# Editing a minibinder against a PDZ domain of Partitioning defective 3 homolog B

Target, a PDZ domain of human Partitioning defective 3 homolog B: TRTVEISGEGGPLGIHVVPFFSSLSGRILGLFIRGIEDNSRSKREGLFHENECIVKINNVDLVDKTFAQAQDVFRQAMKSPSVLLHVLP

Starting minibinder, 92 residues: GLTLEEVRLILLELGKKALGGKKTWKESKEGKKIFEKIEELFDFIKDFLKNNKGKKKITKNDFLNLLYVYMYPDVELSLNKVEKIIEKYKNQ

The site on the target includes a loop running from G11 to G14, the strand that follows it from I15 to V18, and a helix bearing F74, R75, M78 and K79. Target residues R34, E37, N39 and S40 form one edge. The binder lays helix 3 across the site, with helix 2 against the target's helix. The loop after helix 3 follows the target's strand, and helix 4 begins beside target E37 and N39.

All structures and effects on binding described here are computed from models of the complex, not measured. Each mutant is made from, and compared with, the best design so far, called the current lead.

## D62→K

The D62→K mutant is predicted to bind better than the starting design. The aspartate, in binder helix 3, has no lasting contact with the target, whereas the lysine hydrogen-bonds to the backbone of target M78. A long, positively charged donor plausibly suits the exposed carbonyl oxygens at the end of the target's helix. This mutant becomes the current lead.

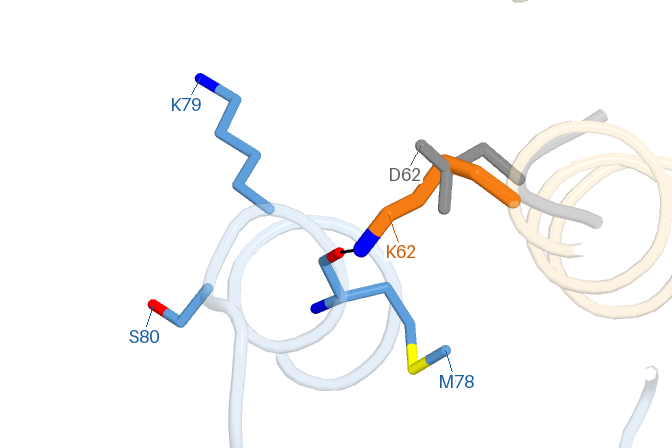
D62→K beside target M78, K79 and S80, with the old side chain in gray, the new one in orange and target residues in blue. Each close-up shows one of several predicted models, with close polar atoms joined by dashes; the description keeps to bonds found in a majority of the models.

## D47→E/Y70→Q

With D47→E/Y70→Q, predicted affinity is far lower, and the model finds no reliable binding arrangement. In the lead, Y70 of helix 3 rests against target R75, while D47 of helix 2 only grazes target K79. An aromatic ring offers arginine a broad surface that glutamine cannot match, so its loss is the likelier cause, although the edits are not separated.

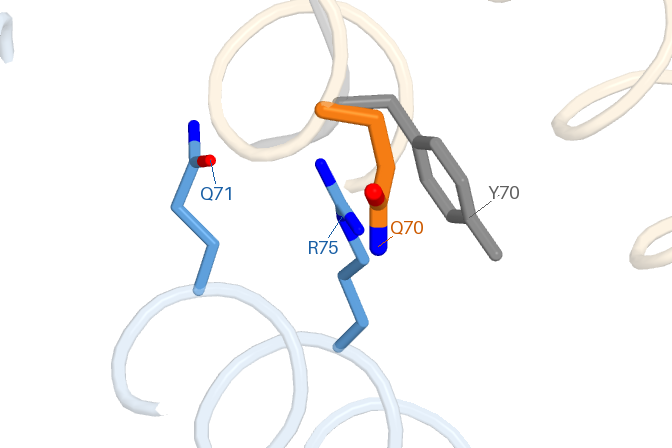
Y70→Q superimposed on the lead's pose, with target Q71 and R75.

## L77→V

Predicted binding is greatly reduced by L77→V. Binder L77, in the loop before helix 4, hydrogen-bonds through its backbone to target H16, and the mutant cannot be placed with confidence. Valine has the same backbone groups, so the contact alone does not explain this. Its branching close to the main chain may disturb the loop's shape.

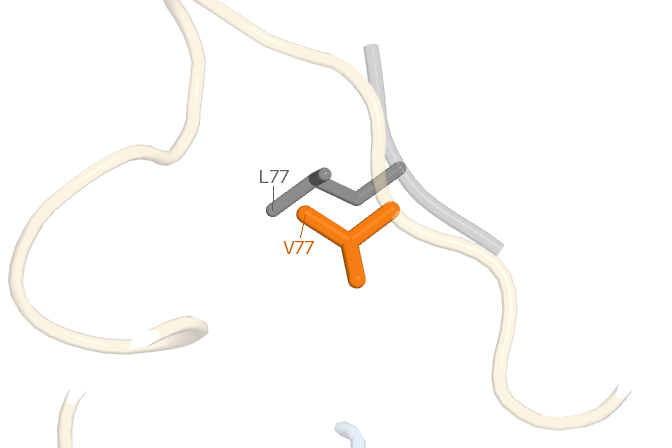
L77→V, with no target residue near enough to be drawn.

## N61→D/L79→E

The N61→D/L79→E mutant is predicted to bind far worse and yields no convincing complex. In the lead, N61 of helix 3 touches target G11. Binder L79, in helix 4, nestles among target P12, E37, N39 and S40, and its backbone hydrogen-bonds to E37. Glutamate here would bring a negative charge next to that acidic residue, a plausible penalty, but either edit could be responsible.

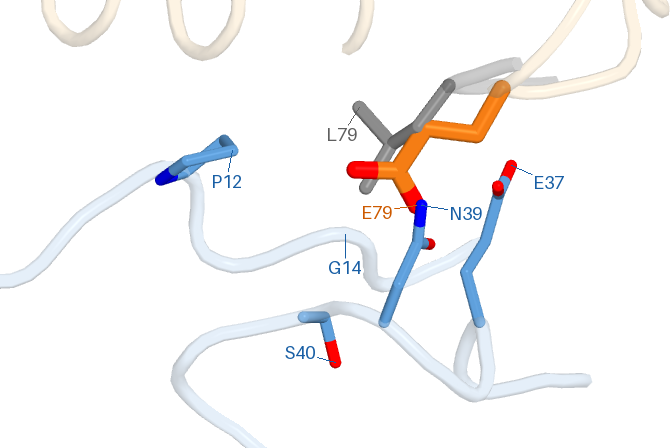
L79→E overlaid on the lead's pose, among target P12, G14, E37, N39 and S40.

## N80→M

Predicted binding is essentially unchanged by N80→M. The asparagine in binder helix 4 hydrogen-bonds to target N39, and methionine makes no persistent contact in its place. The bond appears to add little, perhaps because water can satisfy the same groups. The lead keeps N80.

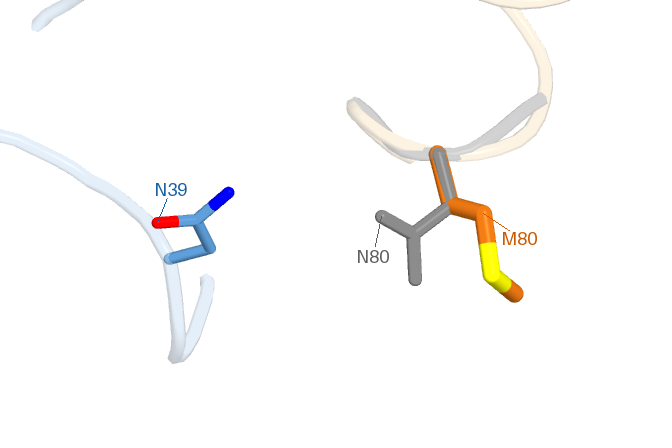
N80→M next to target N39.

## N80→S

The N80→S edit leaves predicted affinity about the same. Serine is small and polar, unlike methionine, yet it also gives up the bond to target N39 at no evident cost. This supports the reading that the position is tolerant, and the lead stays as it is.

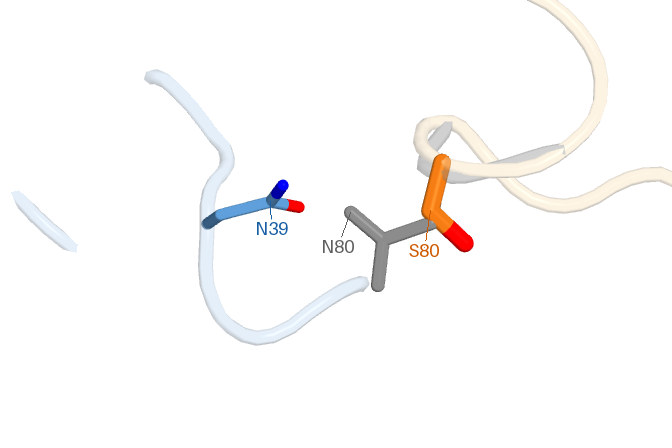
N80→S next to target N39.

## Y68→N

With Y68→N, the binder is predicted to bind much worse. Y68 reaches from helix 3 to lie against target G14, H16 and E37, and it hydrogen-bonds to E37. The mutant has no dependable placement on the target. Asparagine can form hydrogen bonds too, but it probably lacks the reach and flat surface needed to cover this patch.

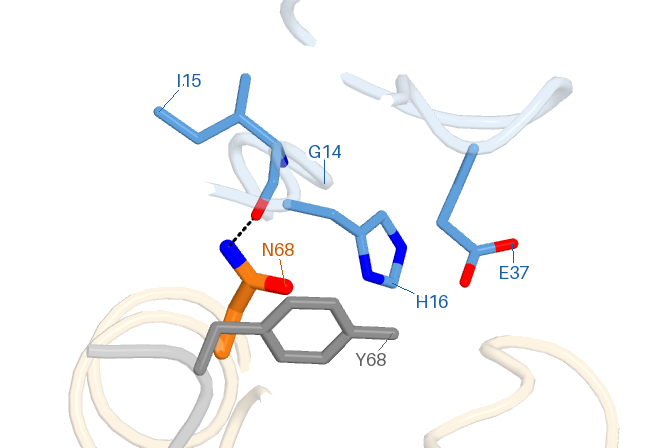
Y68→N with target G14, I15, H16 and E37.

## S78→K

The S78→K mutant is predicted to bind about as well as the lead. Serine in this binder loop only brushes target E37, and lysine does the same. Placing opposite charges near each other does not guarantee a salt bridge, especially with a flexible side chain. The edit is not kept.

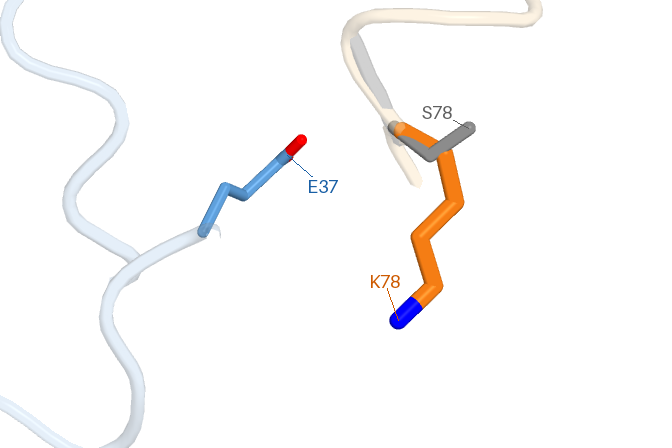
S78→K near target E37.

## N61→L/Y68→T

Predicted affinity is far lower for N61→L/Y68→T, and the modelled complex is uncertain. These helix 3 edits replace both the asparagine against target G11 and the tyrosine over target G14, H16 and E37. Given the result for Y68→N, losing the ring may be enough to account for this, leaving the effect of leucine unknown.

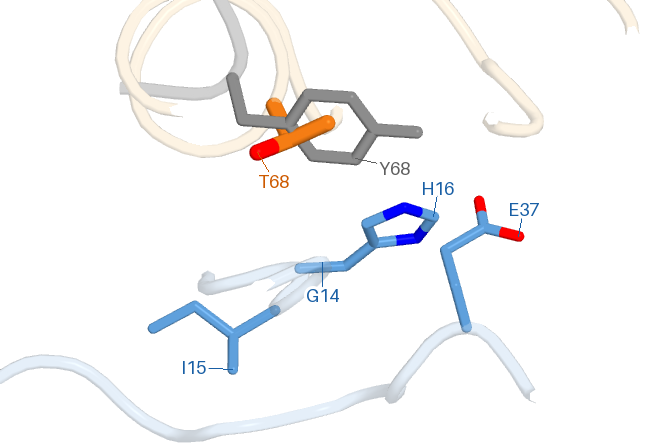
Y68→T with target G14, I15, H16 and E37.

## T59→S/Y72→S

Predicted binding is reduced by the loop edits T59→S/Y72→S. Binder Y72 lies against target H16 and V17 and hydrogen-bonds to target R34. S72 trades these contacts for a hydrogen bond to H16, and the backbone bond from binder L77 to H16 disappears. Binder position 59 loses only a glancing contact with target E9, so the missing tyrosine is the more probable cause.

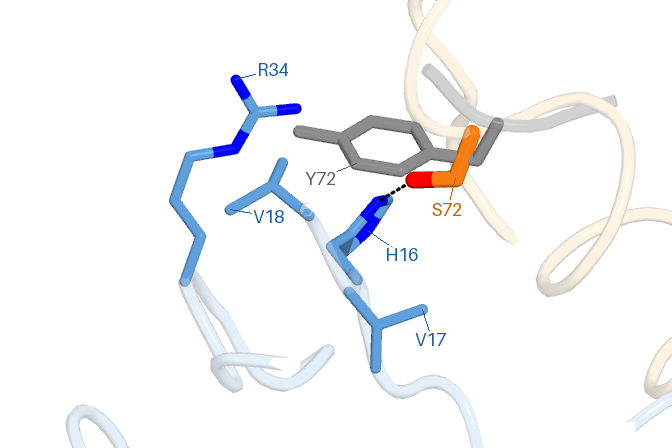
Y72→S with target H16, V17, V18 and R34.

## N61→D/V75→E

The N61→D/V75→E mutant has much lower predicted affinity, with no well-defined binding mode. In the lead, N61 meets target G11, while the loop residue V75 has no regular partner on the target. Both mutants containing N61→D fare badly, which may reflect repulsion from nearby target E9. Each also adds a glutamate, however, so the aspartate's own effect is unresolved.

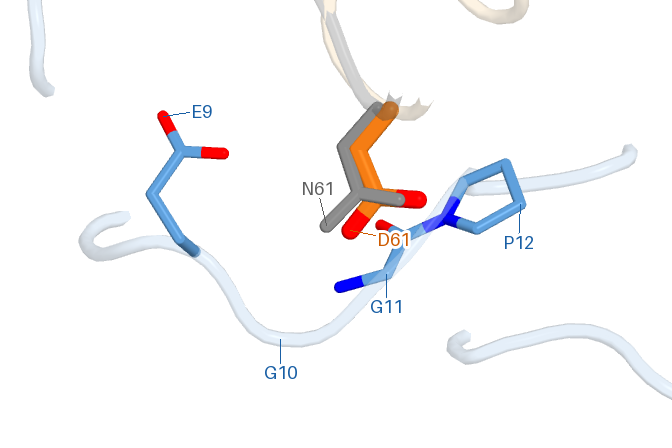
N61→D superimposed on the lead's pose, with target E9, G10, G11 and P12.

## L77→S/S78→D

With L77→S/S78→D, predicted binding is sharply reduced, and no trustworthy complex emerges. The lead's loop bonds to target H16 through the L77 backbone and skims target E37 with S78. Aspartate could repel E37. Alternatively, as L77→V suggests, leucine may be needed to hold the loop in position.

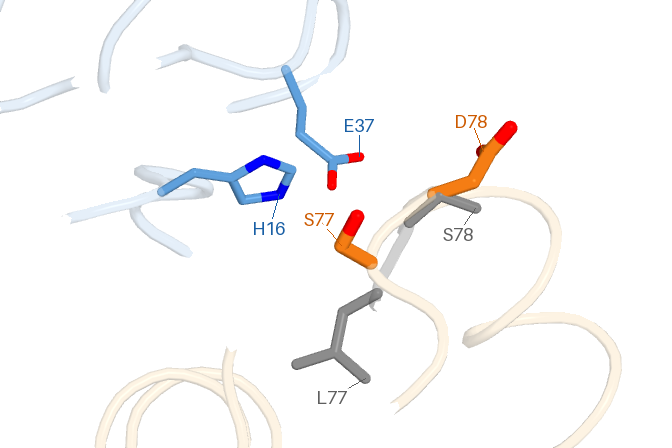
L77→S/S78→D overlaid on the lead's pose, with target H16 and E37.

## Y72→A

The Y72→A mutant is predicted to bind far worse, and its position on the target becomes uncertain. Alanine offers neither a ring to cover target H16 and V17 nor a hydroxyl to reach target R34. Because this edit stands alone, it ties the loss directly to the tyrosine side chain.

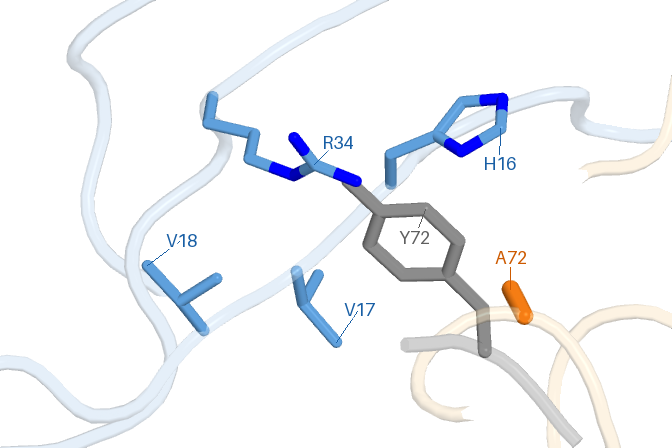
Y72→A with target H16, V17, V18 and R34.

## F44→V/L64→P

Predicted affinity falls steeply with F44→V/L64→P, and the model cannot settle on a complex. In the lead, F44 of helix 2 presses against target R75, Q76 and K79, and L64 of helix 3 meets target P12. Valine offers less surface than phenylalanine, while proline tends to break a helix. Either could account for the result.

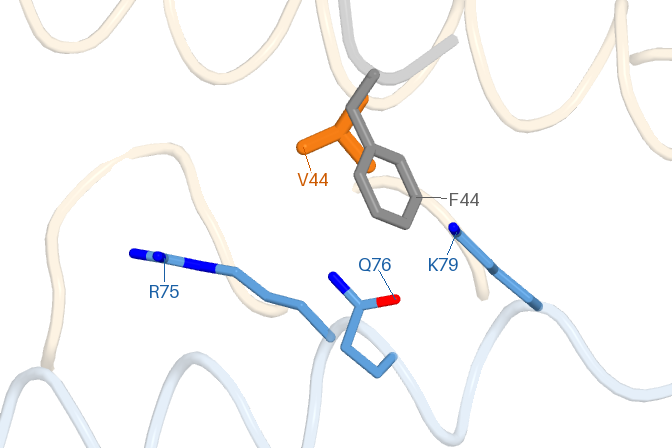
F44→V placed on the lead's pose, with target R75, Q76 and K79.

## F48→Y/N51→E

The F48→Y/N51→E mutant is predicted to bind far better. Both edits lie in binder helix 2. Y48 rests against target K79 as phenylalanine does, and E51 forms a salt bridge with that lysine, where asparagine has no stable contact. In helix 3, binder V69 and Y70 gain backbone hydrogen bonds to target R75, and V69 now touches target M78.

A ring along the lysine's carbon chain and a carboxylate at its charged tip make a chemically sensible pairing, though neither edit can be credited alone. This mutant, which retains K62, becomes the current lead.

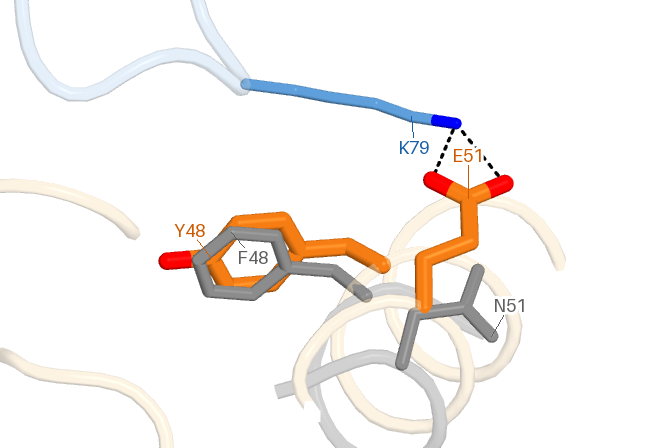
F48→Y/N51→E around target K79.

## Y48→M/Y72→H

For Y48→M/Y72→H, predicted binding is greatly reduced. Binder M48 still lies against target K79. H72 touches and hydrogen-bonds to target H16 but lacks the tyrosine's contacts with target V17 and R34. The hydrogen bonds from binder L77 to target H16 and from binder K62 to the backbone of target S80 are lost. Binder V69 leaves target M78, although it gains a backbone bond to target Q71. The pattern fits a need for tyrosine at position 72, but methionine may contribute.

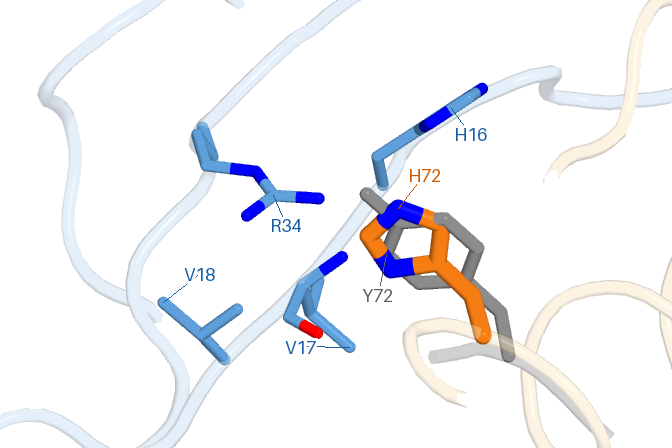
Y72→H with target H16, V17, V18 and R34.

## L14→I/S78→N

Predicted affinity is higher with L14→I/S78→N. Neither leucine nor isoleucine at position 14, in binder helix 1, makes sustained contact with the target, and binder N78 grazes target E37 just as serine does. The contacts therefore do not explain the gain or show which edit supplies it. Both are carried forward.

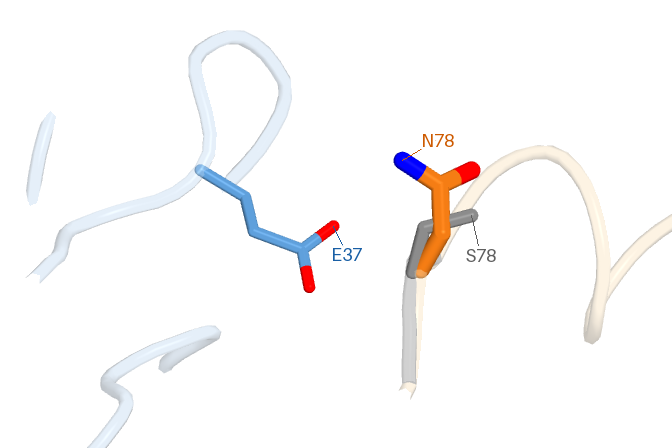
S78→N near target E37.

## L14→I/F48→Y/N51→E/D62→K/S78→N

The best design overall combines these edits and is predicted to bind far better than the start, with a confidently modelled interface.

Final sequence: GLTLEEVRLILLEIGKKALGGKKTWKESKEGKKIFEKIEELFDFIKDYLKENKGKKKITKNKFLNLLYVYMYPDVELNLNKVEKIIEKYKNQ

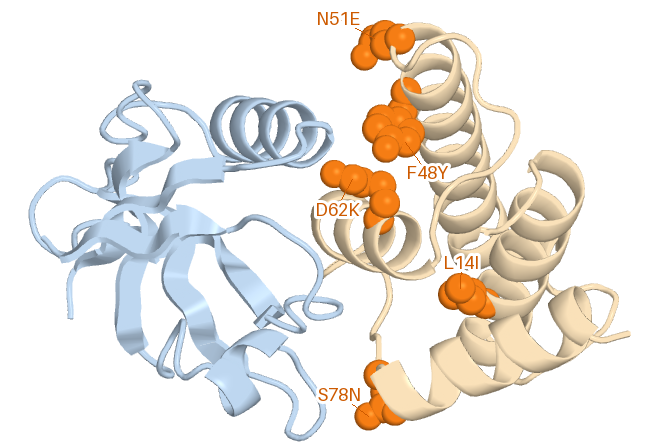
The whole final complex, with the target in pale blue, the binder in pale orange and side chains that differ from the start as orange spheres.

## What this target wants from a binder

Along the target's strand, the predictions favor tyrosines at binder positions 68 and 72, whose rings cover the region around target H16 while they hydrogen-bond to target E37 and R34. They also favor leucine at binder position 77, where even valine is costly. At the end of the target's helix, they favor lysine at binder position 62 to bond to the backbone, and the Y48 and E51 pair around target K79.

Hydrophobic or aromatic side chains at binder F44, L64, Y70 and L79, along with N61, appear worth keeping, although that evidence comes only from paired edits. Binder position 80 tolerates methionine or serine, and position 78 accepts serine, lysine or asparagine. The predictions argue against shrinking the interface aromatics and, less certainly, against proline in helix 3 or new acidic side chains near target E9 and E37.